Researcher: The target is YchK: MKLGLALSGGAARALAHIGVIEVLEREGIGIDMVTGTSMGAIVGAAFARGVPVEDIKAEALDLTWRSLLPLVDLNPFQTSGIIGARNIRKKLKSIIGDLDFKELKMPFACVATDLISGEEVVFKSGSVLDAVLASMSLPLVFKVPRVGRRYLVDGGISDPLPVVPLKELGADKIIAVNVLKNLGIDTSKKKSGQRKKAPNFLQVANQVIYIASAHLAEVGVKAADVAIEPDMGGIHLADFNMAAEAIQCGEKCAVDMLPQIRALLQR

The starting minibinder is: MTRPEKVFELSKEFGKELEKNPEKLDDAKDLYNFMKEFLKKNGAEDFTDSEIARFVELALVYLVNGEEEHDKLLK

Modeller: All structures and effects on binding discussed here are computed with a model, not measured.

Researcher: What does L60M do? Binder L60, in helix 4, rests against the target's F201, L202 and A205.

Modeller: It is predicted to be tolerated, with no real change. Methionine keeps F201 and A205 but loses L202, so another flexible, nonpolar chain seems adequate. The starting design remains the template, the best so far.

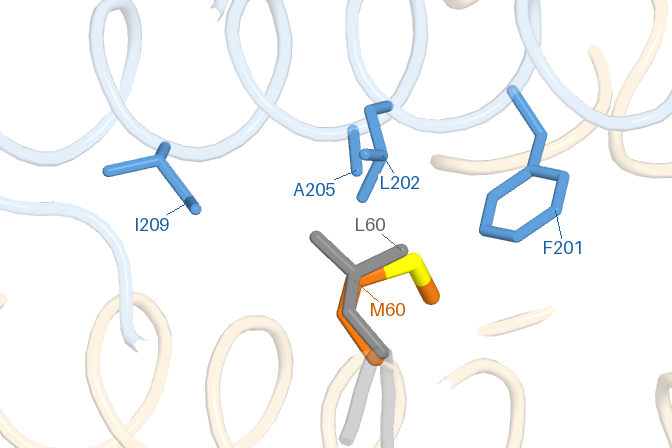
L60M beside target F201, L202 and A205, with the old side chain gray, the new one orange and target residues blue. Throughout, dashed lines are the polar contacts of just the one model drawn; the text goes by what most predictions agree on, which may be fewer bonds.

Researcher: And D26L? The aspartate, in binder helix 2, only grazes target P199 and V204.

Modeller: There is a large predicted loss, and the binder has no reliable placement. Such faint contacts don't explain that; the aspartate may matter to the binder's own shape.

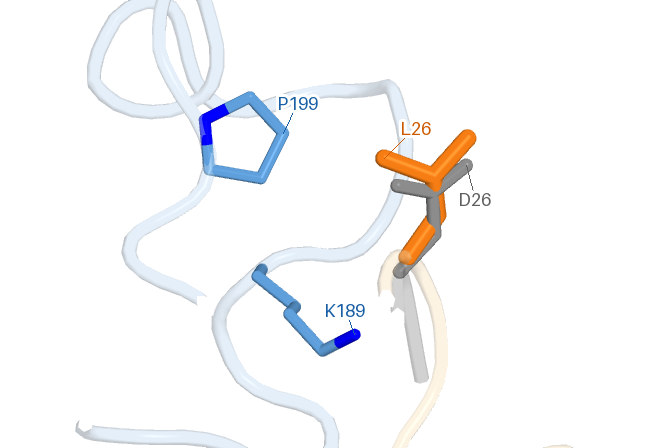
D26L laid onto the template's pose, near target K189 and P199.

Researcher: Take I52Y/N65D/L73F. On the target, I52 meets A212, N65 brushes L140, and L73 lies against Y151.

Modeller: It scores far below the template and cannot be placed with confidence. Two larger rings and a new charge arrive together, so none can be singled out.

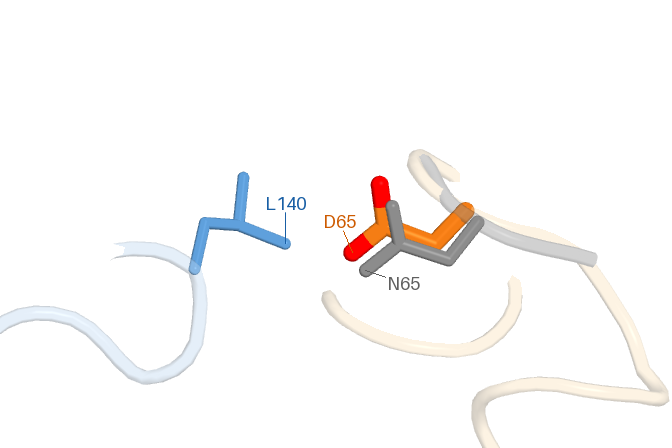
N65D laid onto the template's pose, near target L140.

Researcher: What about R54V/E57Y/L73M? Binder R54 hydrogen-bonds to the backbone of target L115 and I116, E57 touches target P139, I157 and I209, and L73 meets target Y151.

Modeller: The predicted effect is negative, and the pose is uncertain. Valine cannot make arginine's side-chain hydrogen bonds, a plausible cost, though this variant doesn't separate the three mutations.

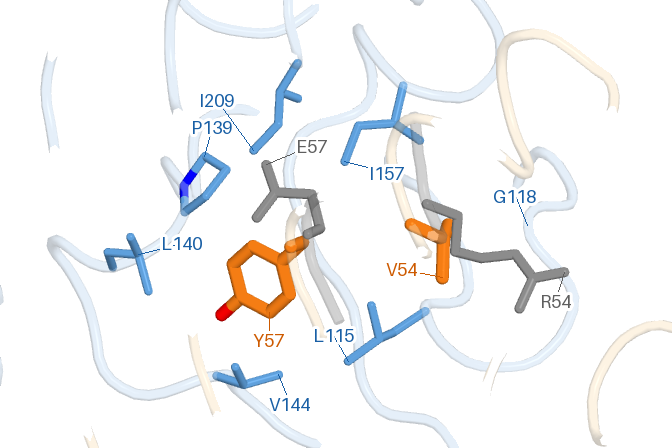
E57Y and R54V with target L115, G118, P139, I157 and I209.

Researcher: In D27E/L60Y, the binder's loop residue D27 starts out in a salt bridge with target K189, and L60 sits by target F201, L202 and A205.

Modeller: Predicted affinity decreases, with no dependable pose. Tyrosine may be too bulky where methionine fitted, or the longer glutamate may disturb the loop.

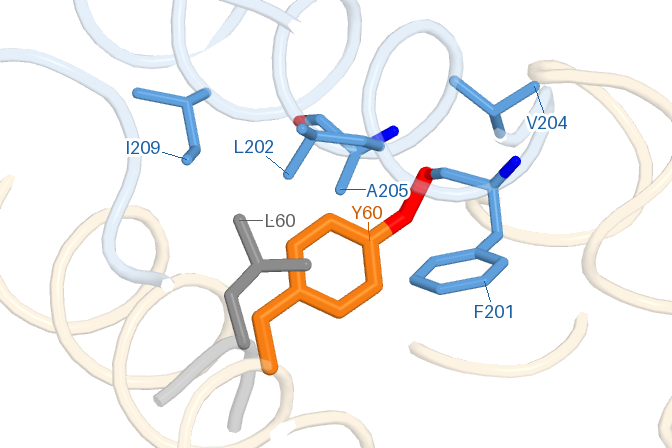
L60Y with target F201, L202, A205 and I209.

Researcher: How does A28R/L58F/V61L fare? These binder residues touch target Q207, L115 and P139, respectively.

Modeller: It scores below the template, and its position on the target is unclear. All three side chains grow, so crowding is possible, but I can't say where.

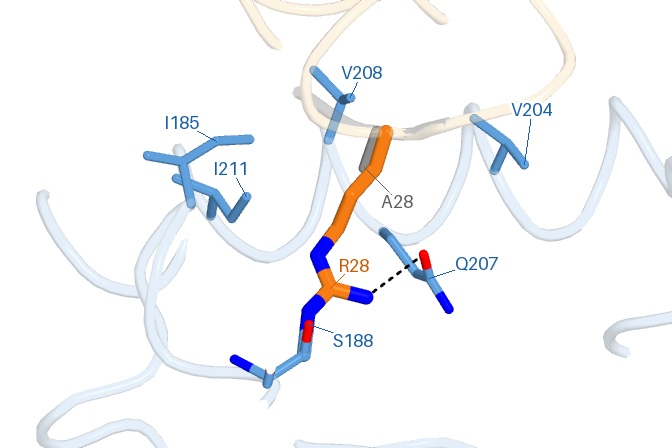
A28R with target I185, V204, Q207 and V208.

Researcher: Binder L31, in helix 3, nestles against target V204, A205 and V208. What happens with L31R?

Modeller: That is predicted to be very damaging, leaving no credible pose. Arginine probably cannot match leucine's fit, and it brings a charge to a nonpolar patch.

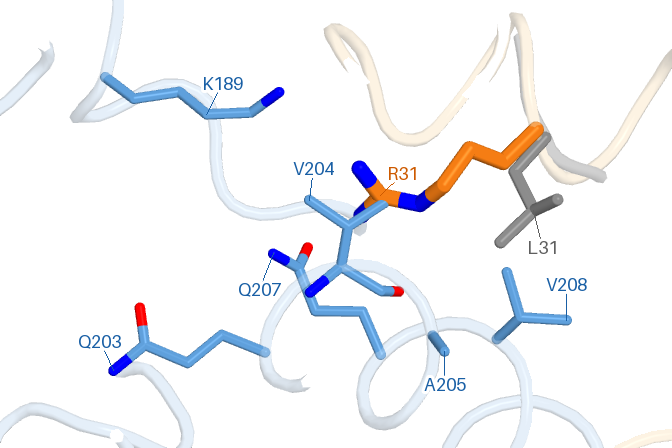
L31R laid onto the template's pose, near target V204, A205 and V208.

Researcher: Consider A28E/Y32N/L74Y. Binder A28 meets target Q207, Y32 covers target V208, and the binder's L74 skims target I116.

Modeller: The predicted loss is large, and the placement unreliable. Small, polar asparagine may leave V208 uncovered, although either other mutation could contribute.

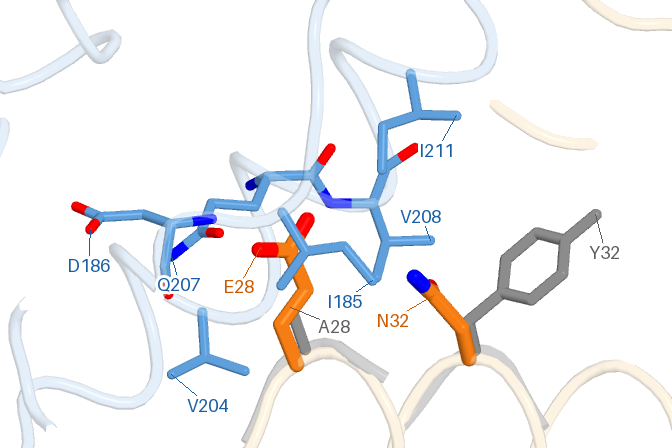
A28E and Y32N laid onto the template's pose, near target Q207, V208 and I211.

Researcher: And D26N/Y32H? Again, D26 is just within reach of target P199 and V204, while Y32 lies on target V208.

Modeller: Predicted affinity drops sharply, without a trustworthy pose. This fits a need for aspartate at binder position 26, a dislike of smaller polar residues at 32, or both.

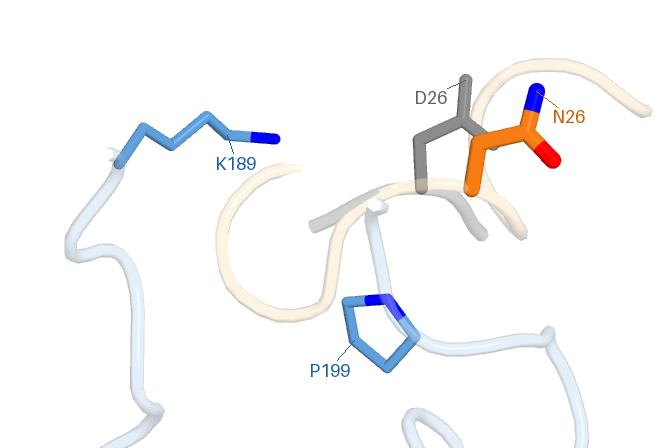
D26N with target K189 and P199.

Researcher: What does E57Y do alone? The glutamate, in binder helix 4, lies among target P139, I157 and I209.

Modeller: It gives a large predicted gain and becomes the template. Tyrosine contacts target L115, L138, V153 and I157, and binder L73 picks up target V144. The ring likely fills a hydrophobic pocket that suited a charge poorly. The earlier loss with R54V/E57Y/L73M therefore points to one or both of the other mutations.

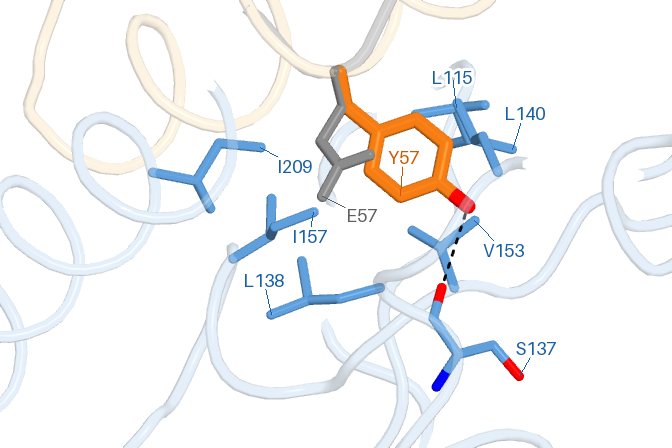
E57Y with target L115, L138, V153 and I157.

Researcher: From there, what about R54F/Y57L? R54 bonds to the target backbone at L115 and I116, and Y57 touches target L115, L138, V153 and I157.

Modeller: The predicted effect is strongly negative, and no pose is convincing. Phenylalanine cannot supply those hydrogen bonds and leucine may underfill the pocket, but their shares are unknown.

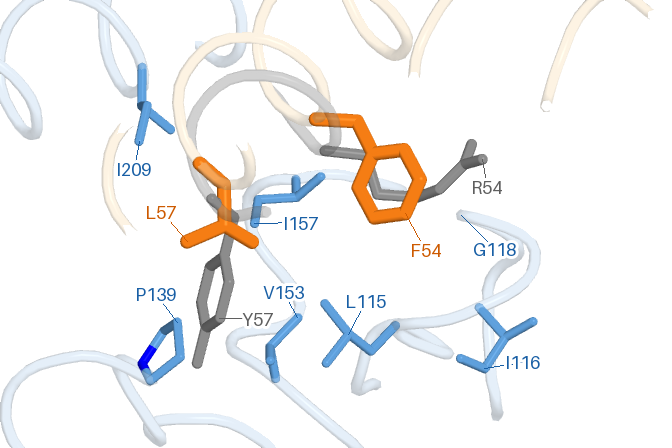
Y57L and R54F with target L115, I116, V153 and I157.

Researcher: Take F8T/K29F/Y57T. Binder F8 leans on target I116, K29 grazes target I185, and Y57 occupies that same pocket.

Modeller: This scores far below the template. F29 settles against I185, but T8 has no lasting target contact and T57 reaches only P139 and I157. Binder R54 also loses target G118, and L73 loses V144. Removing two aromatic rings probably costs more than adding one repays.

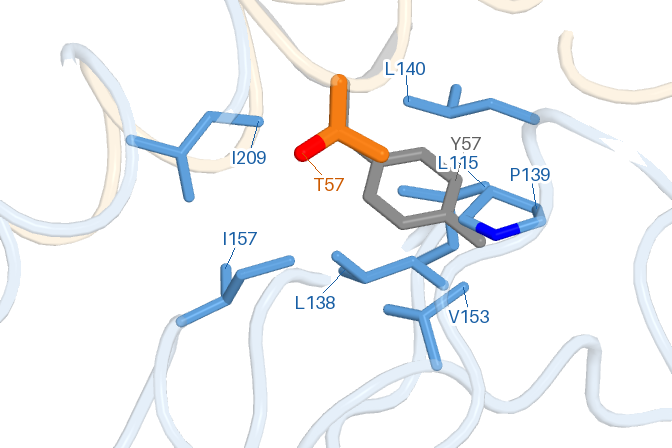
Y57T with target L115, L138, P139, V153 and I157.

Researcher: How about L31I, where the leucine spans target V204, A205 and V208?

Modeller: Predicted affinity decreases. Isoleucine keeps only V204, which binder A28 now touches too. Hydrophobicity alone seems insufficient: branching nearer the backbone may stop the side chain reaching across the patch.

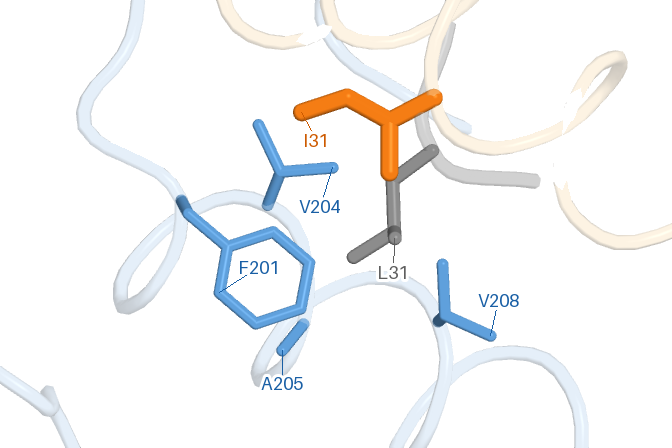
L31I with target V204, A205 and V208.

Researcher: In Y32I/D49Y, binder Y32 starts against target I185 and V208. D49 touches target A212, H215 and L216, and hydrogen-bonds to H215.

Modeller: The pair is predicted to be advantageous and becomes the template. I32 keeps V208, Y49 rests on A212 and H215 without the hydrogen bond, and binder V56 gains target A205. Nonpolar coverage may suit this target helix, though neither mutation can take the credit alone.

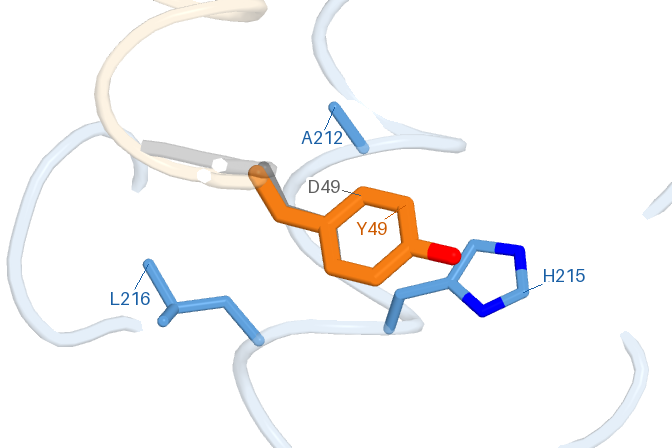
D49Y with target A212, H215 and L216.

Researcher: What of D27T/I32W/L74W? In this template D27 only brushes target V204, I32 meets target V208, and binder L74 skims target I116.

Modeller: It scores above the template and replaces it. W32 covers V208 and I211, W74 sits firmly against I116, and T27 lightly touches T187 and V204. Binder R54 also regains contact with target I157. The tryptophans plausibly bury more hydrophobic surface, but the three effects aren't separated.

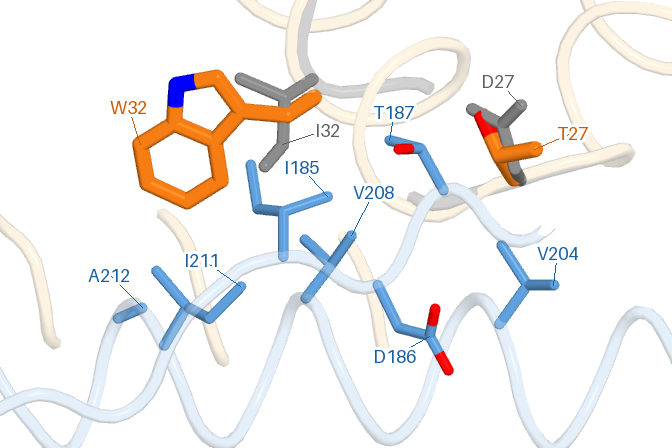
I32W and D27T with target T187, V204, V208 and I211.

Researcher: Binder A53, in helix 4, faces target I157. What does A53K do?

Modeller: It brings a large predicted loss, with no reliable pose. A long, charged chain probably has no room where a methyl group fitted.

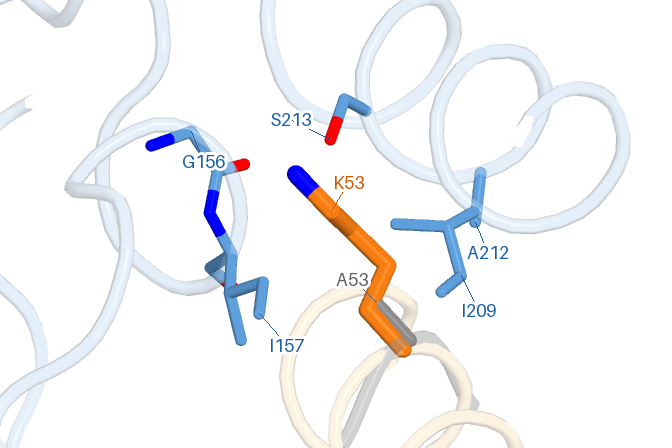
A53K laid onto the template's pose, near target I157, I209 and A212.

Researcher: And S50N? The binder's serine hydrogen-bonds to the backbone of target I157.

Modeller: Predicted affinity is essentially unchanged, so the template stays. Asparagine keeps that bond and adds one to the backbone of target G118. Either small polar residue seems to serve, and the extra bond brings no evident benefit.

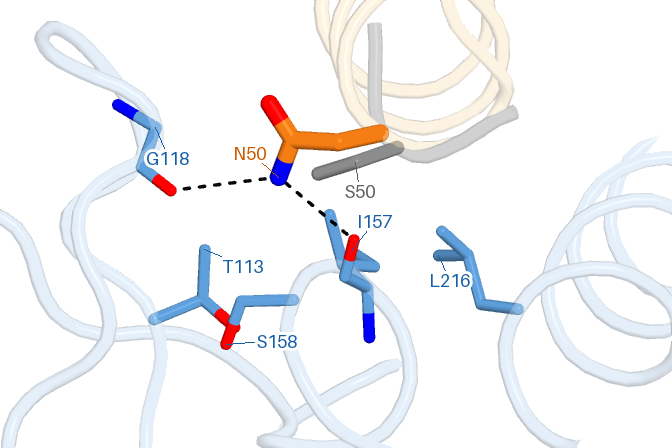
S50N with target G118, I157 and S158.

Researcher: Which design comes out best overall?

Modeller: The one carrying D27T/Y32W/D49Y/E57Y/L74W relative to the start. It scores far above the starting design, with a confidently predicted interface. Its sequence is: MTRPEKVFELSKEFGKELEKNPEKLDTAKDLWNFMKEFLKKNGAEDFTYSEIARFVYLALVYLVNGEEEHDKLWK

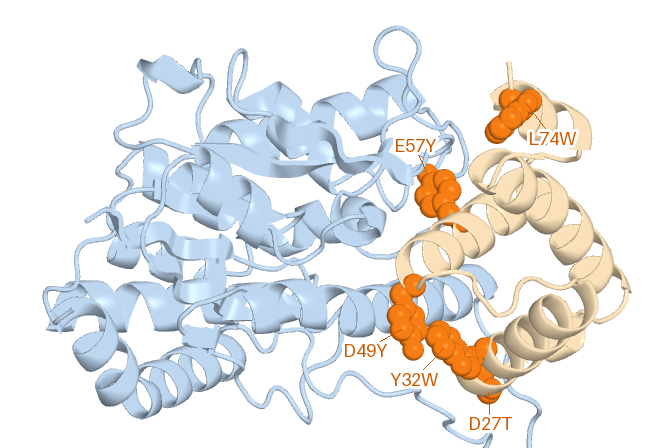
The whole final complex, with the target pale blue, the binder pale orange and side chains that differ from the start as orange spheres.

Researcher: So what does this target want from a binder?

Modeller: The predictions favor well-fitted hydrophobic contacts from binder helices 3 and 4. The clearest case is tyrosine at 57, which finally lies against target L115, V153 and I209. Along the target helix from F201 to H215, they favor leucine at binder position 31 and leucine or methionine at 60. Tryptophan at 32 and tyrosine at 49 belong to favored combinations, as does tryptophan at 74, which joins F8 at target I116.

For hydrogen bonds to the target backbone, they support serine or asparagine at 50 and, less directly, arginine at 54. They argue against arginine or isoleucine at 31, lysine in place of the small A53, and replacing D26. Smaller polar residues at 32 and smaller side chains at 57 also look unfavorable, though that evidence comes only from combined mutations.